Engineer: The target is the arsenic resistance N-acetyltransferase ArsN2 from Niveibacterium, possibly just one domain of it: MNTLSIRRANAQDWPAVAALLARNKLPRDGAEAHIDDFFVATLDGGIIGIAGTEMRGSVALLRSVSIDAAHQNGGLGSRLVRHVLADAAARGVQDIYLLTTGAADYFPRLGFAVARREDVPTALLASAEFQGACPCSAKLMHRRLGNAQAKPRIADAVNT

The starting design is a 64-residue minibinder: NYNLLAFYYQFFLEDREAAGPAGALSPAKEREVERFVAEALERAKTASVDEVIELKNELDRLAA

The two are predicted to dock like this:
């Protein structure tokens, strides 16, 4: 059985999540406390991808986007991030940020733009990523989430 | 959880647009997706968050 699925993470997923982050050389600092706001991708029950947020009121930090090396380049990262963005937006997050050292070409396709480090909301400064887990040279990127406006074209086929 | 699915659909459309021609769906597939989403939005009005996440997984499989 090779069923690929995306679901919410939970605390029992942490050992596998921590191992994936370590293999991909991403910081684990502070992530466990927010595990319930993470999503995992599973293949045959095994975790092969992770993405999540630290939610702080109307702002959030996207972090820990990581795909097992054997499954990269299939669009799974974008699917995970879209789950995270939709969840955050539905829960009232207006502005989402991330820190990156080398993926500046990837995140614009997901609607992020480079932001000045001095413009980071103070609520996010509590994150371990801003307190040393990410290098000072990491770029800040930002996306406004707004309200959902898309509708399927046939949704209004209502009998009158 | 209607808004969650509405954001899933909005971001699904953004993802297809960003992929350019490689992300284009045939007209028949596009109709299937729109019918699926219309039905899913009605179900999402009373669905749990977990049910809506699964509806998004189904959308991705349908569009594959």
């Amino acid at each position: 059985m090779n069923t690929l699925s995306i679901r919410r993470a939970n605390a029992q997923d942490w050992p596998a999540v921590a191992a994936l982050l370590a293999r991909n050389k991403l910081p684990r600092d502070g992530a466990e406390a927010h595990i319930d706001d993470f999503f995992v991708a599973t293949l045959d029950g095994g975790i092969i991808g992770i993405a999540g947020t630290e939610m702080r009121g109307s702002v959030a930090l996207l972090r820990s986007v990581s795909i097992d090396a054997a499954h990269q380049n299939g669009g799974l990262g974008s699917r995970l991030v879209r789950h995270v963005l939709a969840d955050a937006a539905a829960r009232g997050v207006q502005d989402i940020y991330l820190l990156t050292t080398g993926a500046a070409d990837y995140f614009p396709r997901l609607g992020f733009a480079v932001a000045r480090r001095e413009d980071v909301p103070t609520a996010l400064l509590a994150s371990a990523e801003f307190q040393g887990a990410c290098p000072c040279s990491a770029k800040l990127m930002h996306r406004r989430l707004g309200n959902a406006q898309a509708k399927p074209r046939i949704a209004d086929a209502v009998n009158t | 959880n209607y808004n969650l699915l509405a954001f899933y659909y909005q971001f699904f459309l953004e993802d297809r647009e960003a992929a350019g021609p490689a992300g284009a769906l045939s007209p028949a597939k596009e109709r299937e997706v729109e019918r699926f989403v219309a039905e899913a939005l009605e179900r999402a009005k009373t669905a749990s968050v977990d049910e809506v996440i699964e509806l998004k997984n189904e959308l991705d499989r349908l569009a594959a």

Where does it sit?

Analyst: Against the target helix running through R82, H83, A86 and A90, some neighbouring strands, and a loop from L145 to I154. All structures and binding effects here are computed, and none is measured.

Engineer: In the binder's first helix, Y9 rests on target A150, K151 and P152, while E14 forms salt bridges with target R82 and R143. Does Y9F+E14P weaken the interaction?

Analyst: Yes, the predicted interaction is far weaker, and no reliable pose emerges. Proline probably disrupts the helix as well as removing the charge, but the two substitutions cannot be separated.

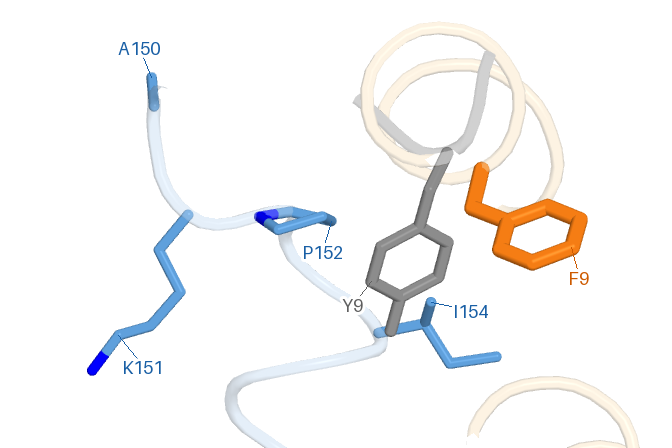
Y9F beside target A150, K151, P152 and I154, with the old side chain gray, the new one orange and target residues blue. Here and below, any dashes link polar atoms that lie close in one sampled model; the text counts only contacts that most of the models share.

Engineer: Binder L4, in the same helix, lies against target A86 and A90. What's the verdict on L4V?

Analyst: Unfavourable, with weaker predicted binding and an uncertain placement. Valine is shorter and less suited to helices, so it may fail to reach those small alanines.

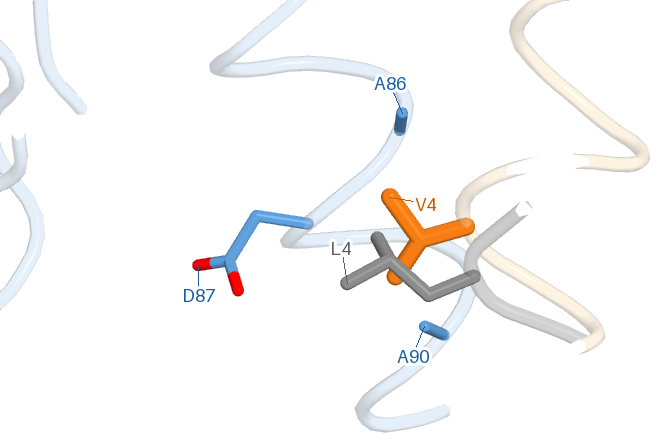
L4V beside target A86, D87 and A90.

Engineer: V49, in the binder's third helix, only grazes target R8. Is V49R expected to keep, gain or lose binding?

Analyst: Likely to gain binding, and this becomes the best design so far. R49 forms a salt bridge with target D87 and lies along target R8 and R91, while binder D50 now pairs with that R8. These charge pairs probably outweigh the repulsion between arginines.

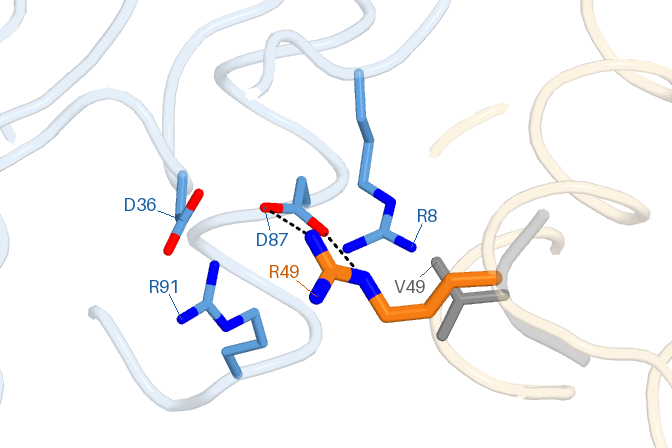
V49R among target R8, D36, D87 and R91.

Engineer: Binder V33, in the second helix, and A47, in a loop, make no lasting target contact. Does V33I+A47M weaken the interaction?

Analyst: No, the modelled interaction is essentially unaffected. Neither new side chain engages the target, which probably explains it, and neither is kept.

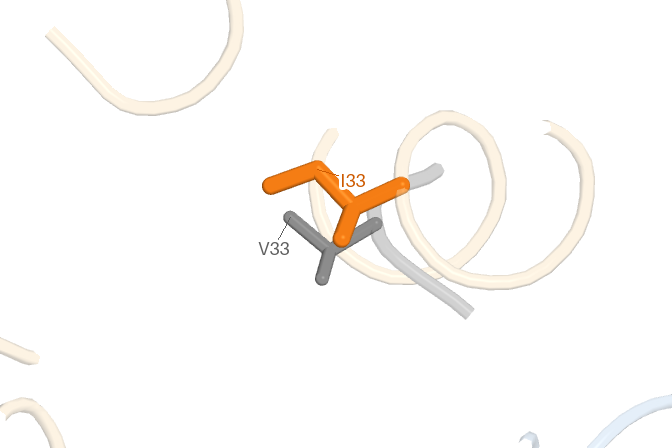
V33I, with no target residue near enough to draw.

Engineer: V37, in the binder's second helix, touches target P152. What's the verdict on V37T?

Analyst: Neutral. Predicted binding is about the same, so the variant is set aside. Threonine still touches that proline, presumably because its shape resembles valine's.

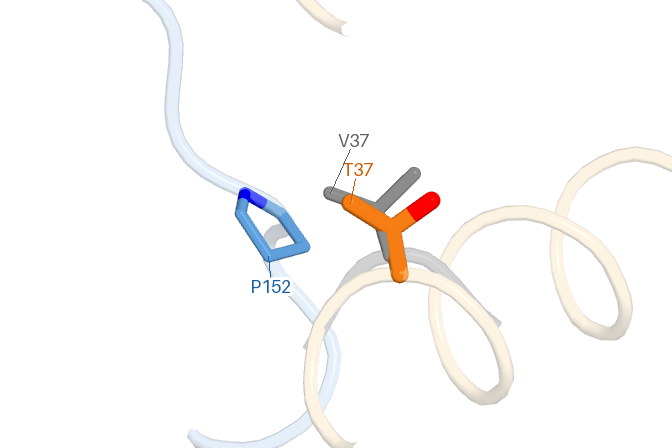
V37T beside target P152.

Engineer: In the binder's first helix, F7 nestles between target A86, A89, A90 and loop residues G146 to A148, and D15 pairs with target R82. Should F7R+D15E keep, gain or lose binding?

Analyst: Likely to lose binding. E15 retains the salt bridge, while binder R7 hydrogen bonds to the backbone of target L145 and G146 but leaves A90 and N147. Losing the ring in this nonpolar patch may be the cost, though either substitution could contribute.

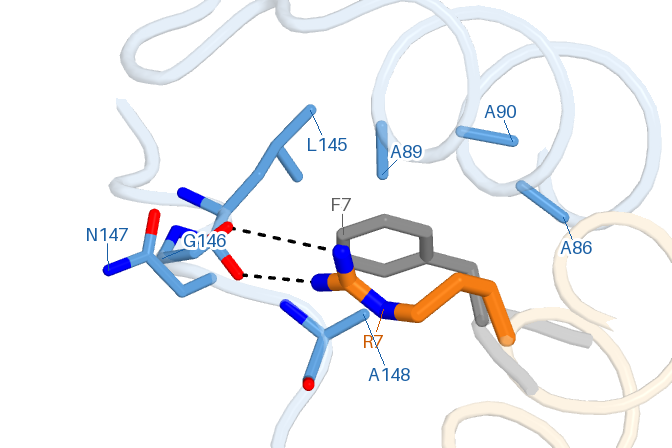
F7R among target A86, A89, A90 and L145 to A148.

Engineer: Near that same F7, binder Q10 touches target A148 and hydrogen bonds to the backbone of target Q149 and A150. Does F7Y+Q10E weaken the interaction?

Analyst: Yes, it is predicted to weaken greatly. Y7 keeps the alanine contacts, but E10 trades the backbone bonds for a salt bridge with target R153, and binder Y9 loses the target loop. A looser hold on that loop may be responsible, with neither substitution isolated.

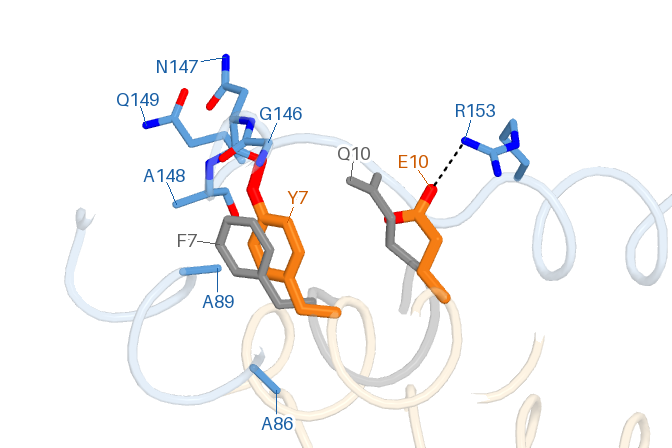
F7Y+Q10E with target A86, A89, G146 to Q149 and R153.

Engineer: Binder R49 pairs with target D87 and lies along R8 and R91. What's the verdict on R49T?

Analyst: Unfavourable, with weaker computed binding. Threonine only brushes target R8, and the salt bridges from binder positions 49 and 50 both disappear. That supports the idea that arginine holds this charged network together.

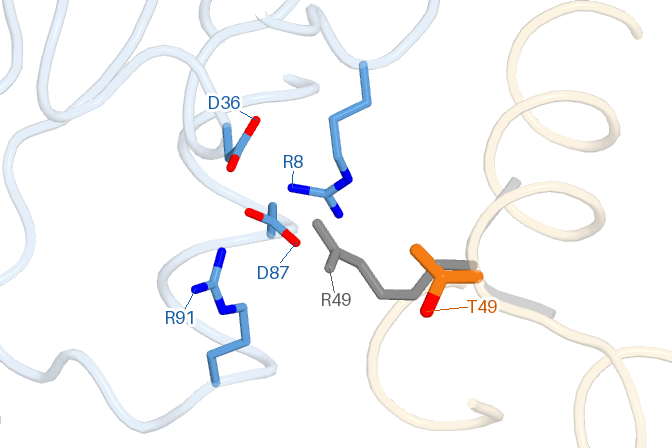
R49T among target R8, D36, D87 and R91.

Engineer: Binder L4 now touches target A86, D87 and A90, and binder E14 pairs with target R143. Is L4F+E14F expected to keep, gain or lose binding?

Analyst: Likely to lose a great deal. The binder shifts, with F4 against target H83, A86 and D87, and F14 against target G111 and R143. Binder Y8 also loses its hydrogen bond to target H83. Added bulk, the missing salt bridge or both could explain it.

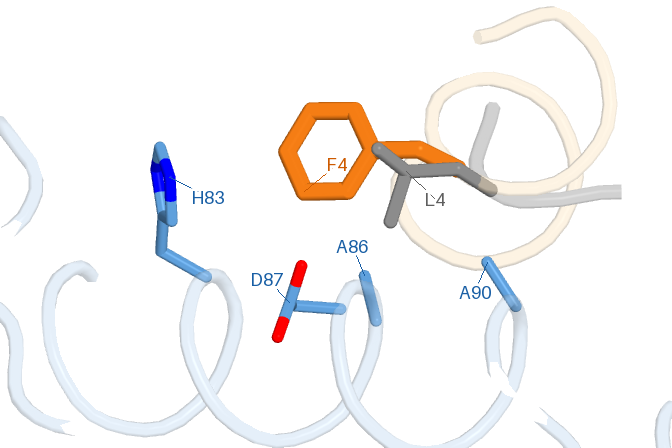
L4F beside target H83, A86, D87 and A90.

Engineer: Binder F7 spans the target's helix alanines and loop. Does F7N alone weaken the interaction?

Analyst: Yes, severely in the prediction, leaving no dependable pose. A small polar amide probably cannot replace the ring's broad nonpolar surface.

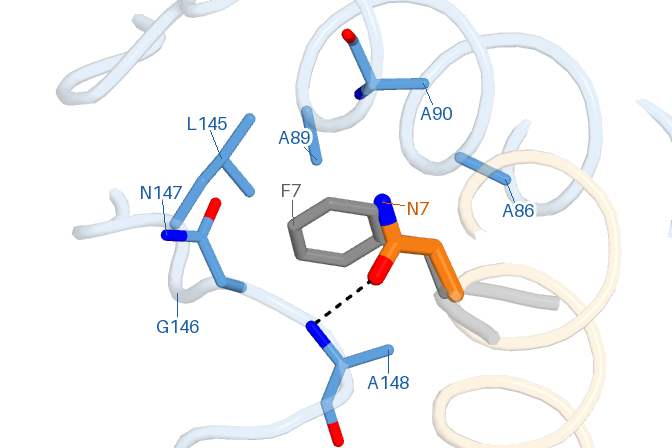
F7N among target A86, A89, A90 and L145 to A148.

Engineer: Binder D15 sits against target R82 in a salt bridge. What's the verdict on D15Y?

Analyst: Very unfavourable, with far weaker predicted binding. The placement is too uncertain to read contacts from, but tyrosine removes the charge and may be too bulky here.

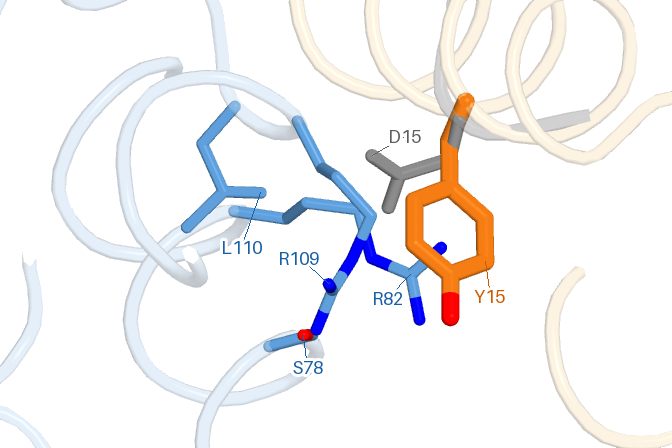
D15Y laid onto the earlier design's pose, beside target S78, R82, R109 and L110.

Engineer: Binder Q10 bonds to the target loop's backbone, and D60, in the binder's third helix, pairs with target R79. Should Q10M+D60Q keep, gain or lose binding?

Analyst: Likely to lose heavily, with no trustworthy pose. Methionine cannot make glutamine's hydrogen bonds, and glutamine cannot form a salt bridge, so either loss could matter.

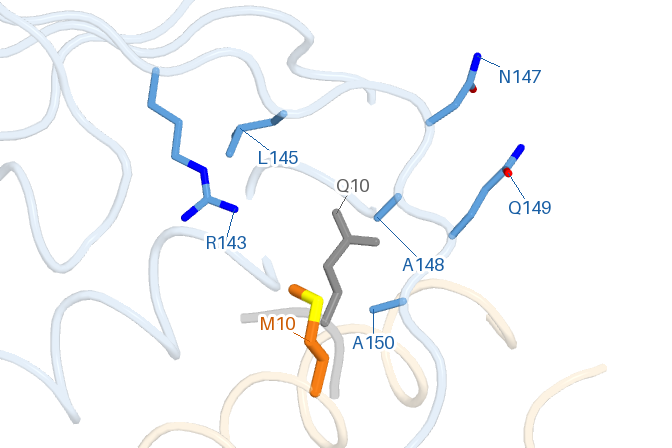
Q10M beside target R143, L145 and N147 to A150.

Engineer: Binder F7 covers the target's alanine patch, and binder D50 pairs with target R8. Does F7M+D50Q weaken the interaction?

Analyst: Yes, expected binding is far weaker, and the binder has no clear placement. A flexible chain may fill the patch less well than a ring, but the lost charge could matter as much.

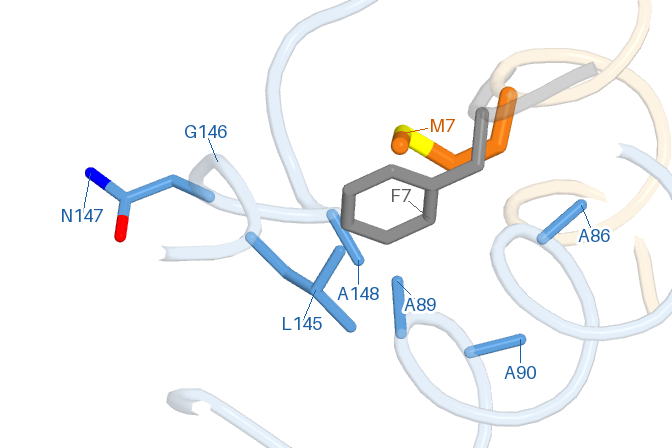
F7M among target A86, A89, A90 and L145 to A148.

Engineer: What's the verdict on F7P, which removes that ring from between the target's helix and loop?

Analyst: Unfavourable, with weaker modelled binding. Proline reaches only target A86 and A148, and binder L4 loses its contacts with target A86, D87 and A90. Proline probably underfills the space and disturbs the start of the binder's helix.

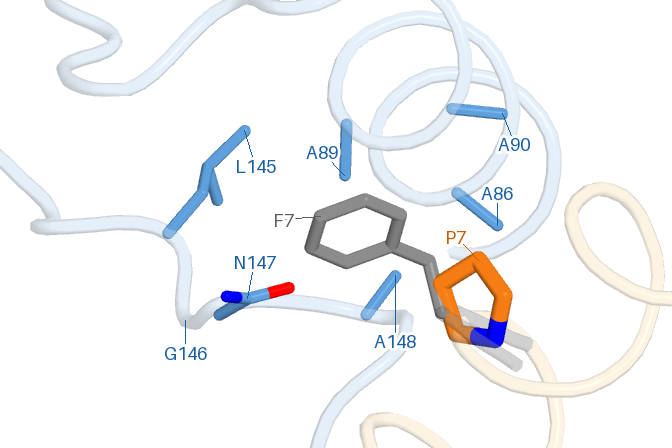
F7P among target A86, A89, A90 and L145 to A148.

Engineer: E34, in the binder's second helix, touches target P152 and forms a salt bridge with R153. Is E34Q expected to keep, gain or lose binding?

Analyst: Likely to keep it, and the design retains E34. Glutamine still lies against target R153 and hydrogen bonds to its backbone, so the negative charge seems dispensable.

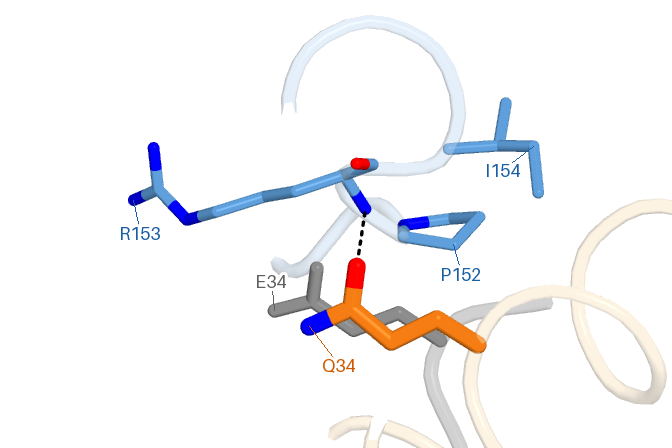
E34Q beside target P152, R153 and I154.

Engineer: A6, in the binder's first helix, scarcely reaches target A148, while binder E34 pairs with target R153. Does A6K+E34R weaken the interaction?

Analyst: Yes, predicted binding falls sharply. K6 rests on target A148, but R34 makes no lasting contact, and binder Y9 leaves target A150 and K151. Extra positive charge may repel this basic loop, though neither substitution can be blamed alone.

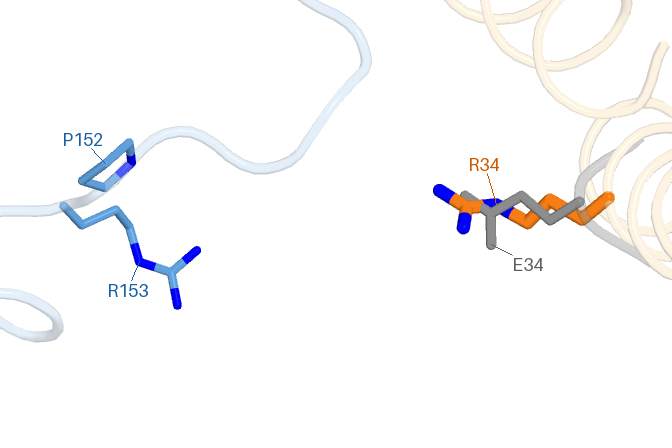
E34R beside target P152 and R153.

Engineer: Binder V37 touches target P152, and K56, in the binder's third helix, leans on target H83. What's the verdict on V37T+K56Q?

Analyst: Strongly favourable: predicted binding improves greatly, and both substitutions join V49R in the best design so far. T37 keeps the proline contact, and Q56 adds a hydrogen bond to target H83. Since V37T alone is neutral, K56Q probably drives the gain, perhaps also by removing a positive charge near the target's arginines, though the two may cooperate. Binder Y8 gains contact with target R82, and binder F11 with target A89, but that also happens in some weaker variants.

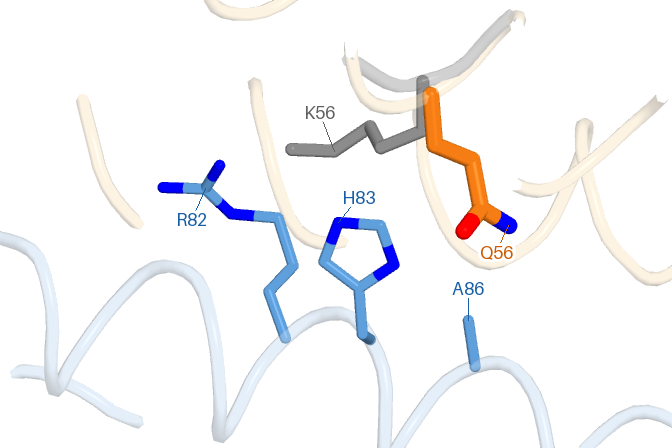
K56Q beside target R82, H83 and A86.

Engineer: Binder D15 still forms its salt bridge with target R82. Should D15Q keep, gain or lose binding?

Analyst: Likely to keep it, so D15 stays. Glutamine hydrogen bonds to target R82 and touches L110. This suggests that tyrosine's problem here is more its shape than the missing charge.

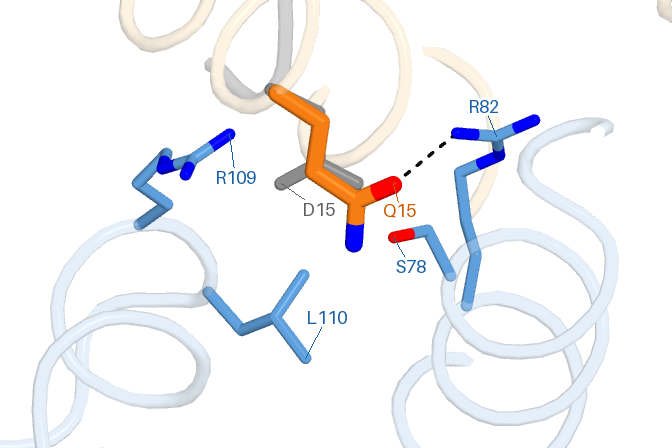
D15Q beside target S78, R82, R109 and L110.

Engineer: Which design is best overall?

Analyst: V37T+V49R+K56Q, which has a confidently modelled interface and is predicted to bind far better than the start: NYNLLAFYYQFFLEDREAAGPAGALSPAKEREVERFTAEALERAKTASRDEVIELQNELDRLAA

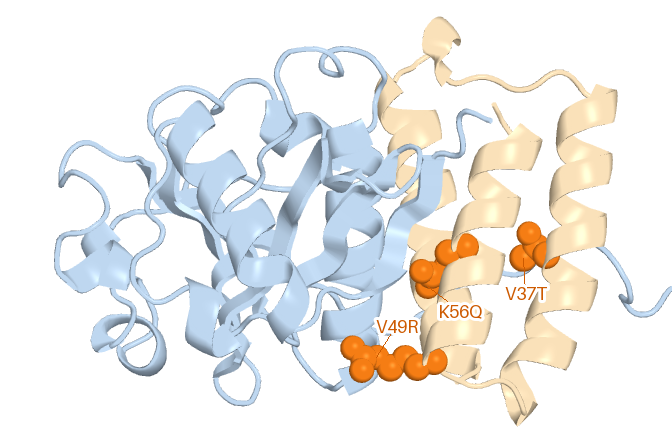
The final complex, with the target pale blue, the binder pale orange and side chains that differ from the start as orange spheres.

Engineer: What does this target want from a binder?

Analyst: The predictions favour nonpolar cover over target A86, A89 and A90, from leucine at binder position 4 and phenylalanine at 7, with F11 alongside. Binder Y9 and Q10 hold the target loop, and several weaker variants loosen that hold.

Around this core, they favour arginine at binder position 49 to reach target D87, and glutamine at 56 to bond with target H83. Binder positions 15 and 34 accept an acid or glutamine, and 37 accepts valine or threonine. Binder E14, D50 and D60 pair with target arginines and seem worth keeping, though none is changed alone.

The predictions disfavour replacing binder F7, shortening L4 or R49, and putting tyrosine at 15. Proline in the first helix and added positive charge facing the target loop also look risky, though the evidence on that charge comes only from paired substitutions.